# Learning what a nucleotidase domain asks of a small binder

The target is a 5'-nucleotidase C-terminal domain-containing protein from Halobacteria, and the sequence shown may be one domain of it. The binder is a 65-residue minibinder.

Target sequence: MVATVAEPIERTEVACFHGESRVGNFVADAYRWATDADVGLQNSGGIRSGPSLAGDVTVGDLISLIPFDEPLSIAKVTGRELRELFRQGEGSRLGFGEPDWWHAHLSGARIEYERATDTLTEATVGGEAIDPERTYRLALADYLLHSDDEFPAVGMDHRVETIRTQYEILADYARCEGIDPAVEGRVRHL

Starting binder sequence: RRKLTRDEILDFLFYNGVFNQSDVSEFKRFLRRQGFFKPSDIDEDELEEMWEKYLEERRYLRRHR

A model of the two together, with the target as the first chain:
Amino acid sequence: MVATVAEPIERTEVACFHGESRVGNFVADAYRWATDADVGLQNSGGIRSGPSLAGDVTVGDLISLIPFDEPLSIAKVTGRELRELFRQGEGSRLGFGEPDWWHAHLSGARIEYERATDTLTEATVGGEAIDPERTYRLALADYLLHSDDEFPAVGMDHRVETIRTQYEILADYARCEGIDPAVEGRVRHL
Amino acid sequence: RRKLTRDEILDFLFYNGVFNQSDVSEFKRFLRRQGFFKPSDIDEDELEEMWEKYLEERRYLRRHR
């Protein structure tokens, strides 16, 4: 038992792939919490759909949510690279996706994405505009640094640290802070 | 025949020992090469057939590297 959830948290395909969601925010928040990174990022494909998280949540439930045996890593990226990475959250072209597929769950950032122009009309970290030359710390699944498919703006050369597996981090976060994410406008589609 | 969901394809891969996103991604690329572009394009029998073809392709590539 790691935490109790009063209001069920959906982990449906829509919650995972169609924009900001409570479950995506929970995962990204755990990553940023564990690392003190500026931004936490979870790709939607790394979250498995299933029954809502509700009531007494166990480590087993968290493993069922993030079942991949992969570490979390910290990358250092420039603001320019980070904006490009956020734009790459549009994922309808990744195969096996639906037209409104979105695959970037974020913590520590707020973005507005316009599909018609494929642009970010807003992007902030910590409430401030992104400085294109500043270096930011990004917490993400190590897989994303090896893959050119998901977020090609980042790669192995950006990695500065690898830590524990994703579900262990979720469990520690849940024990320490509870599970009570909210949708707060981190990702808005225009 | 009932077509599959994303989660059913992931369950299939999980039961066949695929536990990392890189291998999942590789199989999805294989499925696209075979003409399956989304979960609703494939049923369980087709998925089993594609998995066997994928394993055969991997064995060939390993032997010829």
């Amino acid at each position: 038992m790691v935490a109790t959830v009063a209001e069920p948290i959906e982990r449906t395909e829509v919650a995972c792939f169609h924009g900001e969601s409570r479950v995506g925010n929970f995962v990204a928040d755990a990553y940023r919490w564990a690392t003190d990174a500026d931004v936490g990022l979870q790709n939607s494909g790394g979250i498995r759909s299933g029954p809502s998280l509700a009531g007494d949540v166990t480590v087993g439930d968290l493993i069922s949510l993030i079942p991949f045996d992969e570490p979390l890593s910290i990358a250092k990226v420039t603001g320019r690279e980070l904006r490009e990475l956020f734009r790459q959250g549009e994922g309808s072209r990744l195969g096996f996706g639906e037209p409104d597929w979105w695959h970037a769950h974020l913590s520590g950032a707020r973005i507005e994405y316009e599909r018609a122009t494929d642009t970010l009309t807003e992007a902030t970290v910590g409430g401030e505009a992104i400085d294109p030359e500043r270096t930011y710390r990004l917490a993400l699944a190590d897989y994303l640094l090896h893959s050119d498919d998901e977020f090609p703006a980042v790669g192995m050369d950006h990695r500065v640290e690898t830590i524990r597996t994703q579900y262990e981090i979720l469990a520690d976060y849940a024990r320490c802070e509870g599970i009570d994410p909210a949708v707060e406008g981190r990702v808005r589609h225009l | 025949r009932r077509k599959l969901t994303r989660d059913e394809i992931l369950d299939f891969l999980f039961y066949n020992g695929v536990f990392n996103q890189s291998d999942v991604s590789e199989f999805k690329r294989f499925l696209r090469r075979q003409g399956f572009f989304k979960p609703s394009d494939i049923d369980e029998d087709e998925l089993e057939e594609m998995w066997e073809k994928y394993l055969e392709e991997r064995r060939y590539l390993r032997r010829h590297r």

The starting design lays two helices and a following loop against the target. At the centre is target F96, touched by the binder's I9, K28, L31 and P39. Nearby, the binder's D11 forms a salt bridge with target R48, and R29 forms one with target D149. R6 rests on target F17, while Q21 reaches target N43 and E70.

Structures and outcomes alike are computed, from predicted complexes scored at the interface, and none is measured. Each design changes the parent sequence, meaning the best one so far, and a swap is carried forward only if the predicted result improves.

## N20S

Q: Residue 20 is in the loop between the binder's helices. Is N20S something I'd regret ordering, binding-wise?

A: No, it is predicted to improve binding, so S20 joins the parent sequence. Both asparagine and serine only graze target F68 and E70. Elsewhere, the binder's S25 now rests against target Y143. The contacts at position 20 don't explain the gain.

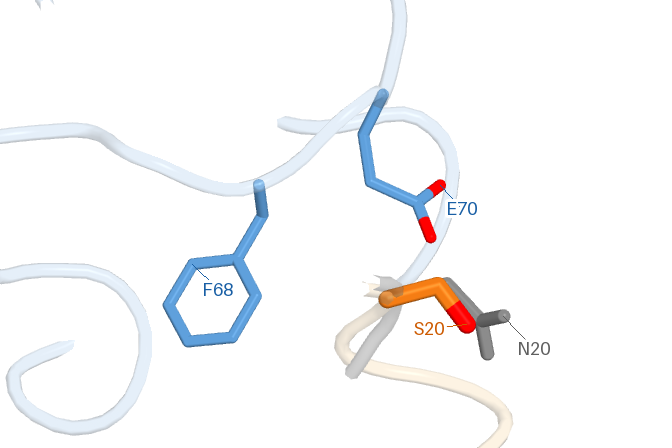
Close-up of N20S, with the old side chain gray, the new one orange and target residues F68 and E70 blue. In every panel, a dashed line is a polar contact in that particular model; the text goes by what most predictions agree on, which may be fewer bonds.

## L10I + S20T + F36Y + S40D

Q: L10 is in helix 1, S20 between the helices, and F36 and S40 in the later loop. Does this variant bind the target less or more avidly than the parent sequence?

A: Far less avidly, by prediction, so none of the four swaps is kept. S40 had hydrogen bonds to target E98 through both its backbone and its side chain, and D40 holds no steady contact. I10 moves from target F68 to R48, while T20 and Y36 still make only slight contact. One likely factor is that D40 brings negative charge towards the equally negative E98, though four swaps came together.

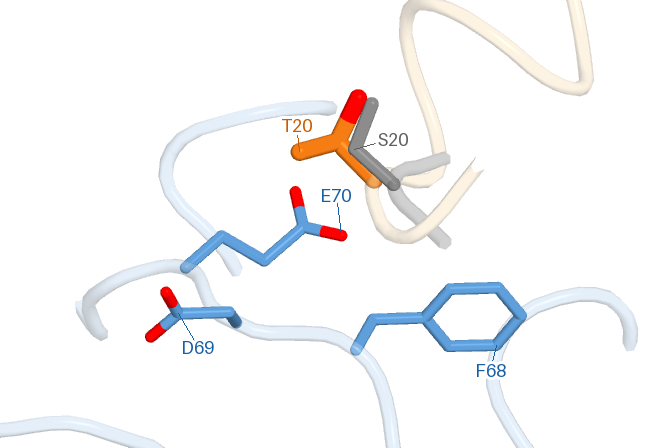
Close-up of S20T, with target residues F68, D69 and E70.

## R6Y + V24I + K38R

Q: Position 6 is in helix 1, 24 in helix 2 and 38 in the later loop. Is this variant expected to keep, gain or lose binding?

A: It is likely to gain binding, and all three swaps enter the parent sequence. R6 lay on target F17 and W101, and its side chain bonded to the backbone of G45 and I47. Y6 gives up those bonds but stays on both aromatics, and its own backbone bonds to target E13. I24 now packs against target F68, which V24 only brushed, and R38 stays on G97 and E98. An aromatic ring plausibly suits F17 and W101, but the gain belongs to the set.

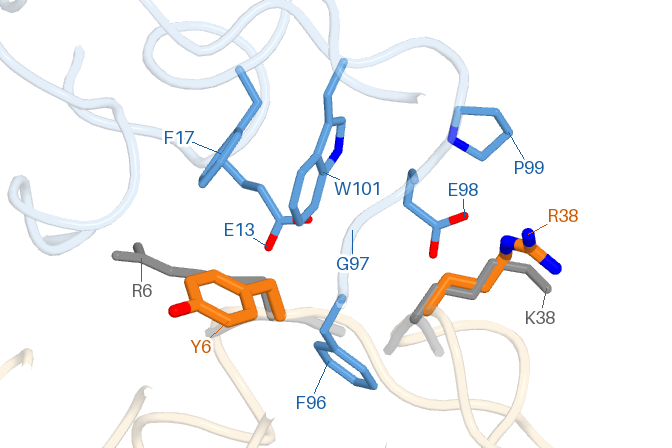
Close-up of R6Y and K38R, with target residues E13, F17, F96, G97, E98, P99 and W101.

## L31M + R32I + P39D

Q: L31 and R32 are in helix 2, and P39 is in the loop after it. Would I regret ordering this combination, binding-wise?

A: Probably, since binding is predicted to get much worse, and the parent sequence stands. In the parent, L31 lies on target F96, R32 on G95, and P39 across F96, G97, E98 and W101. The new complex has no dependable predicted placement, so its contacts can't be read. P39D would put a negative charge beside E98, a plausible problem, but the three swaps can't be separated.

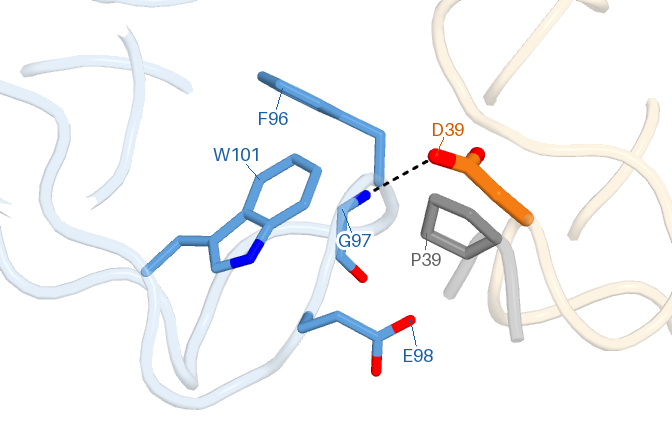
Close-up of P39D, with target residues F96, G97, E98 and W101.

## L10V + S22Y + R29K + R38K

Q: L10 is in helix 1, S22 and R29 are in helix 2, and R38 is in the loop. Does this design bind less or more avidly than the parent sequence?

A: More avidly, by prediction, and all four swaps are carried forward. V10 still packs on target R48, and K38 still covers G97 and E98. K29 trades a salt bridge with target D149 for one with D148. Y22 reaches target H146, where S22 only grazed E70 and Y143. The binder's S25 loses its hydrogen bond to D149. Tyrosine's larger surface may help at position 22, though no single swap earns the credit.

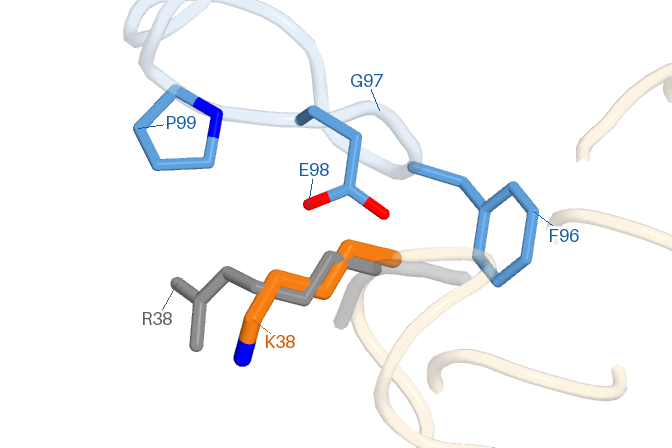
Close-up of R38K, with target residues F96, G97, E98 and P99.

## D7E + F14V + Y22V + K28R

Q: D7 and F14 are in helix 1, Y22 and K28 in helix 2. Is this variant expected to keep, gain or lose binding?

A: It is likely to lose binding, so the parent sequence is unchanged. E7 keeps the salt bridge with target R48 but loses the hydrogen bonds D7 made to R48 and S49. V14 leaves target P67 and F68, and V22 leaves H146. R28 holds on to F96 and E150, and adds a salt bridge with D149 and a hydrogen bond to Y143. The smaller valines probably cover less of the target, a loss the extra arginine contacts don't appear to repay.

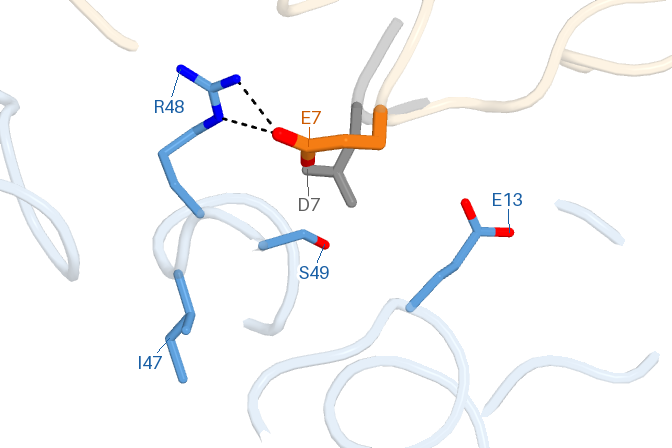
Close-up of D7E, with target residues E13, I47, R48 and S49.

## D7S

Q: Now position 7 in helix 1 changes alone. Is D7S something I'd regret ordering, binding-wise?

A: Not really; predicted binding is about the same, and the parent sequence keeps D7. The aspartate had a salt bridge with target R48 and a hydrogen bond to S49, but it also sat close to the like-charged E13. S7 drops all of that, and its backbone bonds to E13 and R48. Perhaps losing the attraction to R48 is balanced by relief from E13.

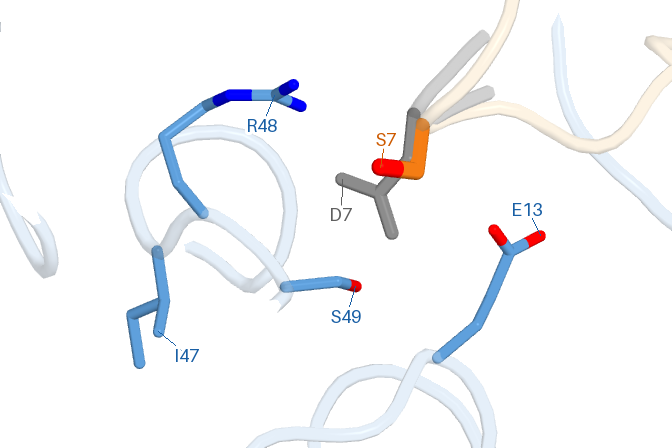
Close-up of D7S, with target residues E13, I47, R48 and S49.

## Y6N + F37N + P39Y

Q: Y6 is in helix 1, while F37 and P39 are in the loop after helix 2. Does this variant bind less or more avidly than the parent sequence?

A: Far less avidly, by prediction, so none of these swaps is kept. Y6 packed on target F17, G45 and W101, and N6 has no steady contact. The backbone pairing between F37 and target G97 disappears, leaving N37 just grazing F96. Y39 loses the broad contact P39 had with F96, G97, E98 and W101. Small, polar asparagine is probably a poor stand-in for a ring beside F17 and W101, but the swaps share the loss.

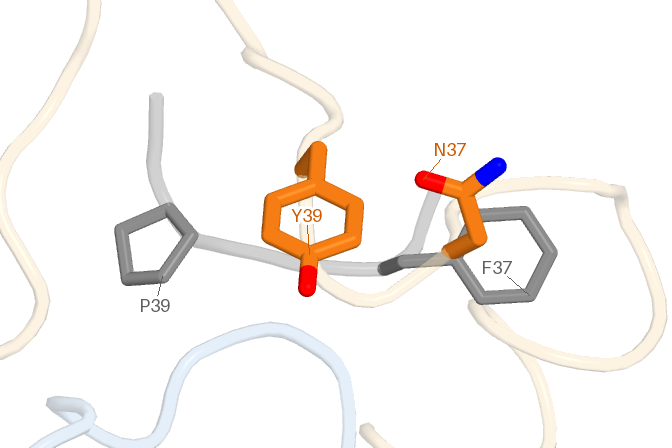
Close-up of P39Y and F37N, the old binder laid onto the new pose, with no target residue close enough to be drawn.

## V10M + Q21H + F37M + S40D

Q: V10 is in helix 1, Q21 in helix 2, and F37 and S40 in the loop. Is this variant expected to keep, gain or lose binding?

A: It is likely to lose a great deal of binding, and the parent sequence stands. H21 keeps its contacts with target F68, E70 and Y143 but loses the hydrogen bond to N43. M10 hardly meets R48, and M37 loses the backbone pairing with G97. D40 gives up both hydrogen bonds to target E98 and sits near it with the same charge. That repulsion is a likely contributor, not a proven sole cause.

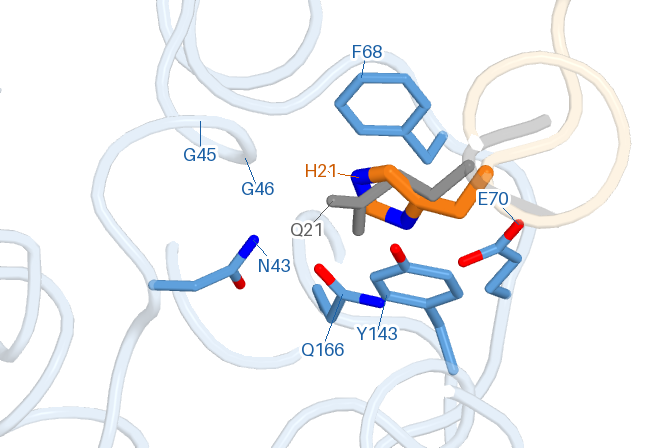
Close-up of Q21H, with target residues N43, G45, G46, F68, E70, Y143 and Q166.

## T5V + V10K + L31D + F37L

Q: T5 comes just before helix 1, V10 is within it, L31 is in helix 2 and F37 in the loop. Would I regret ordering this one, binding-wise?

A: Probably, as binding is predicted to be much worse, and no swap is carried forward. In the parent, T5 packs on target E13, V10 on R48 and L31 on F96, while F37 pairs with G97 through its backbone. The variant's placement is too uncertain to read new contacts. L31D would set a charge against the greasy ring of F96, which may hurt, but the design doesn't isolate it.

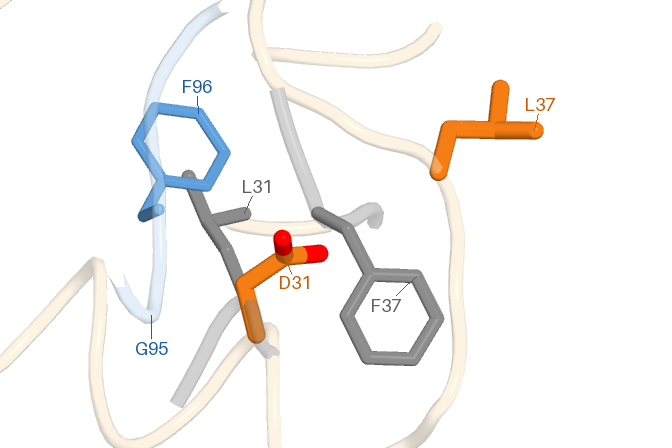
Close-up of F37L and L31D, the variant laid onto the earlier design's pose, with target residues G95 and F96.

## F37M + K38F + S40G

Q: All three positions lie in the loop after helix 2. Does this variant bind the target less or more avidly than the parent sequence?

A: Far less avidly, by prediction, so the loop stays as it was. F38 actually packs on target G97, E98 and P99, one residue more than K38 touched. But M37 loses the backbone pairing with G97, and G40 loses both hydrogen bonds to E98. Further off, the binder's K28 loses its salt bridge with E150. Glycine has no side chain to bond with E98, which may matter more than the extra packing.

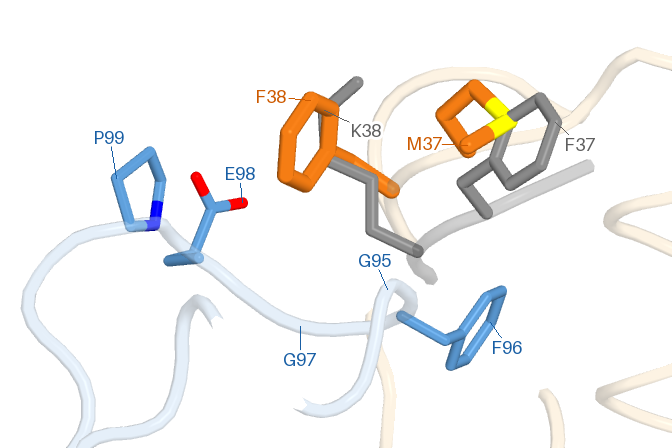
Close-up of K38F and F37M, with target residues G95, F96, G97, E98 and P99.

## I24F

Q: Position 24, in helix 2, changes alone. Is I24F expected to keep, gain or lose binding?

A: It is likely to lose binding, so I24 stays in the parent sequence. I24 packs on target F68, whereas F24 finds no steady contact. The binder's Y6 gains a side-chain hydrogen bond to the backbone of G45, evidently not enough to compensate. The bulkier ring may simply fit poorly here.

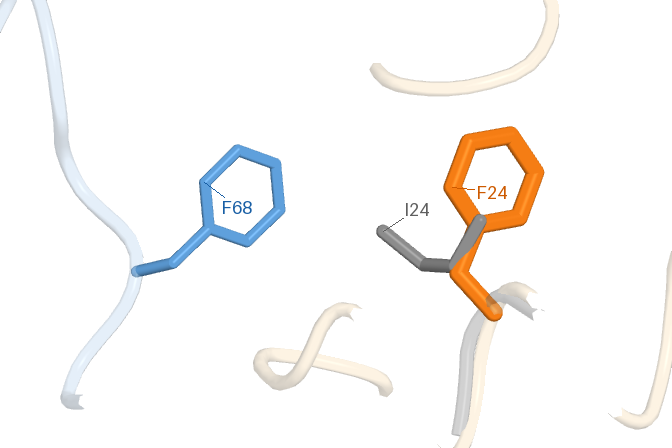
Close-up of I24F, with target residue F68.

## Y22S + K28H + F36Y

Q: Y22 and K28 are in helix 2, and F36 is in the loop. Are these swaps I'd regret ordering, binding-wise?

A: Probably; binding is predicted to get worse, and the parent sequence remains. S22 loses target H146 and only grazes E70 and Y143. H28 stays on F96 but loses the salt bridge with E150. Y36, like F36, hardly touches F96. Histidine carries positive charge less reliably than lysine, a possible part of the loss.

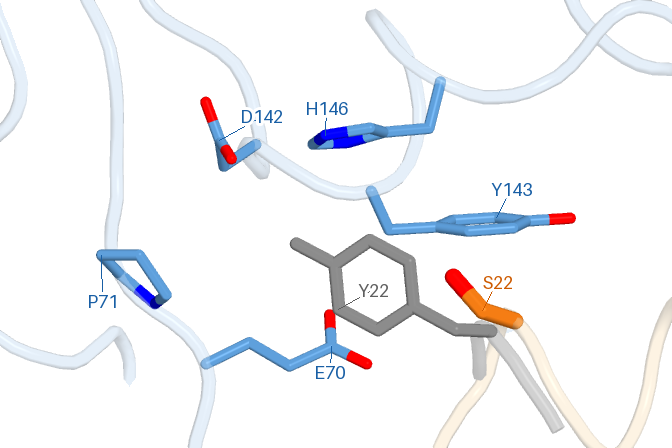
Close-up of Y22S, with target residues E70, P71, D142, Y143 and H146.

## I9P + F19E + K38V + S40L

Q: I9 is in helix 1, F19 between the helices, and K38 and S40 in the later loop. Does this variant bind less or more avidly than the parent sequence?

A: Far less avidly, by prediction, and nothing is kept. The parent has I9 on target F96, F19 grazing F68, K38 on G97 and E98, and S40 bonded to E98. The variant settles into no trustworthy placement, so its contacts stay unread. Proline tends to disrupt helices, so I9P is a reasonable suspect among the four.

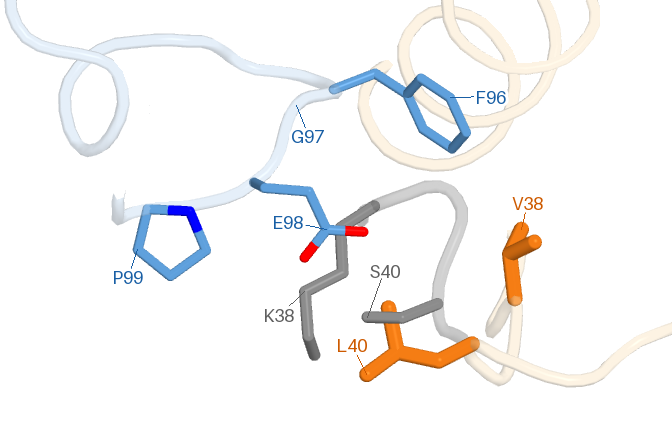
Close-up of K38V and S40L, the variant laid onto the earlier design's pose, with target residues F96, G97, E98 and P99.

## S40L

Q: Here the loop residue S40 changes alone. Is S40L expected to keep, gain or lose binding?

A: It is likely to lose much of its binding, so S40 stays. L40 has neither hydrogen bond to target E98 and only skims G97. The disturbance spreads: I9 and L31 leave F96, and F37 loses its pairing with G97. K38 gains hydrogen bonds to the backbone of G91 and L94, and Y6 reaches F96, without rescuing the prediction. Leucine's side chain can't hydrogen-bond, which plausibly explains part of the loss.

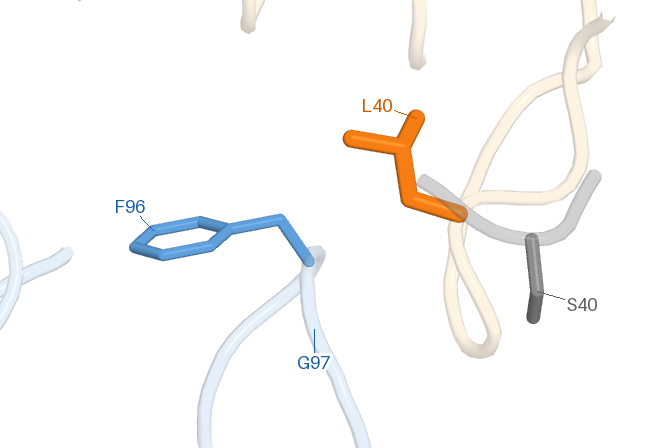
Close-up of S40L, the old binder laid onto the new pose, with target residues F96 and G97.

## The finished sequence

The overall best is the design that brought in L10V + S22Y + R29K + R38K. Against the starting sequence it carries R6Y, L10V, N20S, S22Y, V24I and R29K, with position 38 back to lysine. Its predicted binding is far better than the start's, and its predicted interface is confident.

Final binder sequence: RRKLTYDEIVDFLFYNGVFSQYDISEFKKFLRRQGFFKPSDIDEDELEEMWEKYLEERRYLRRHR

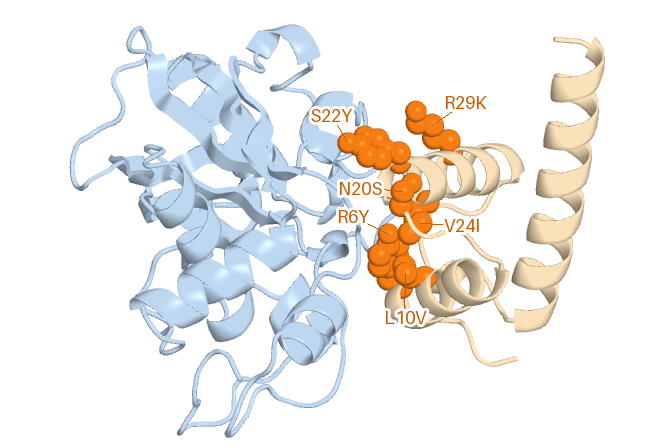
The whole final complex, target pale blue and binder pale orange, with the side chains that differ from the start as orange spheres.

## What this target wants from a binder

The predictions favor a serine at binder position 40, bonded to target E98. Leucine alone is costly there, and the sets containing aspartate or glycine also do far worse. Next to it, P39 covers F96 through W101, and F37 pairs with G97 through its backbone. Every set that alters either one falls far behind, though never in isolation.

Around target F96, the predictions favor apolar I9 and L31. Tyrosine at position 6 suits F17 and W101, and at position 22 it reaches H146. Isoleucine at position 24 suits F68, where phenylalanine alone does worse. Near the acidic stretch D148 to E150, positive side chains at positions 28 and 29 make sense, and lysine or arginine can serve at 29. Position 7 is more forgiving, since serine roughly matches aspartate.

What to avoid, on these predictions, is new negative charge beside E98, the loss of S40's bonds to it, and small side chains where Y6 and Y22 sit. Where swaps came together, these remain leads to test one at a time.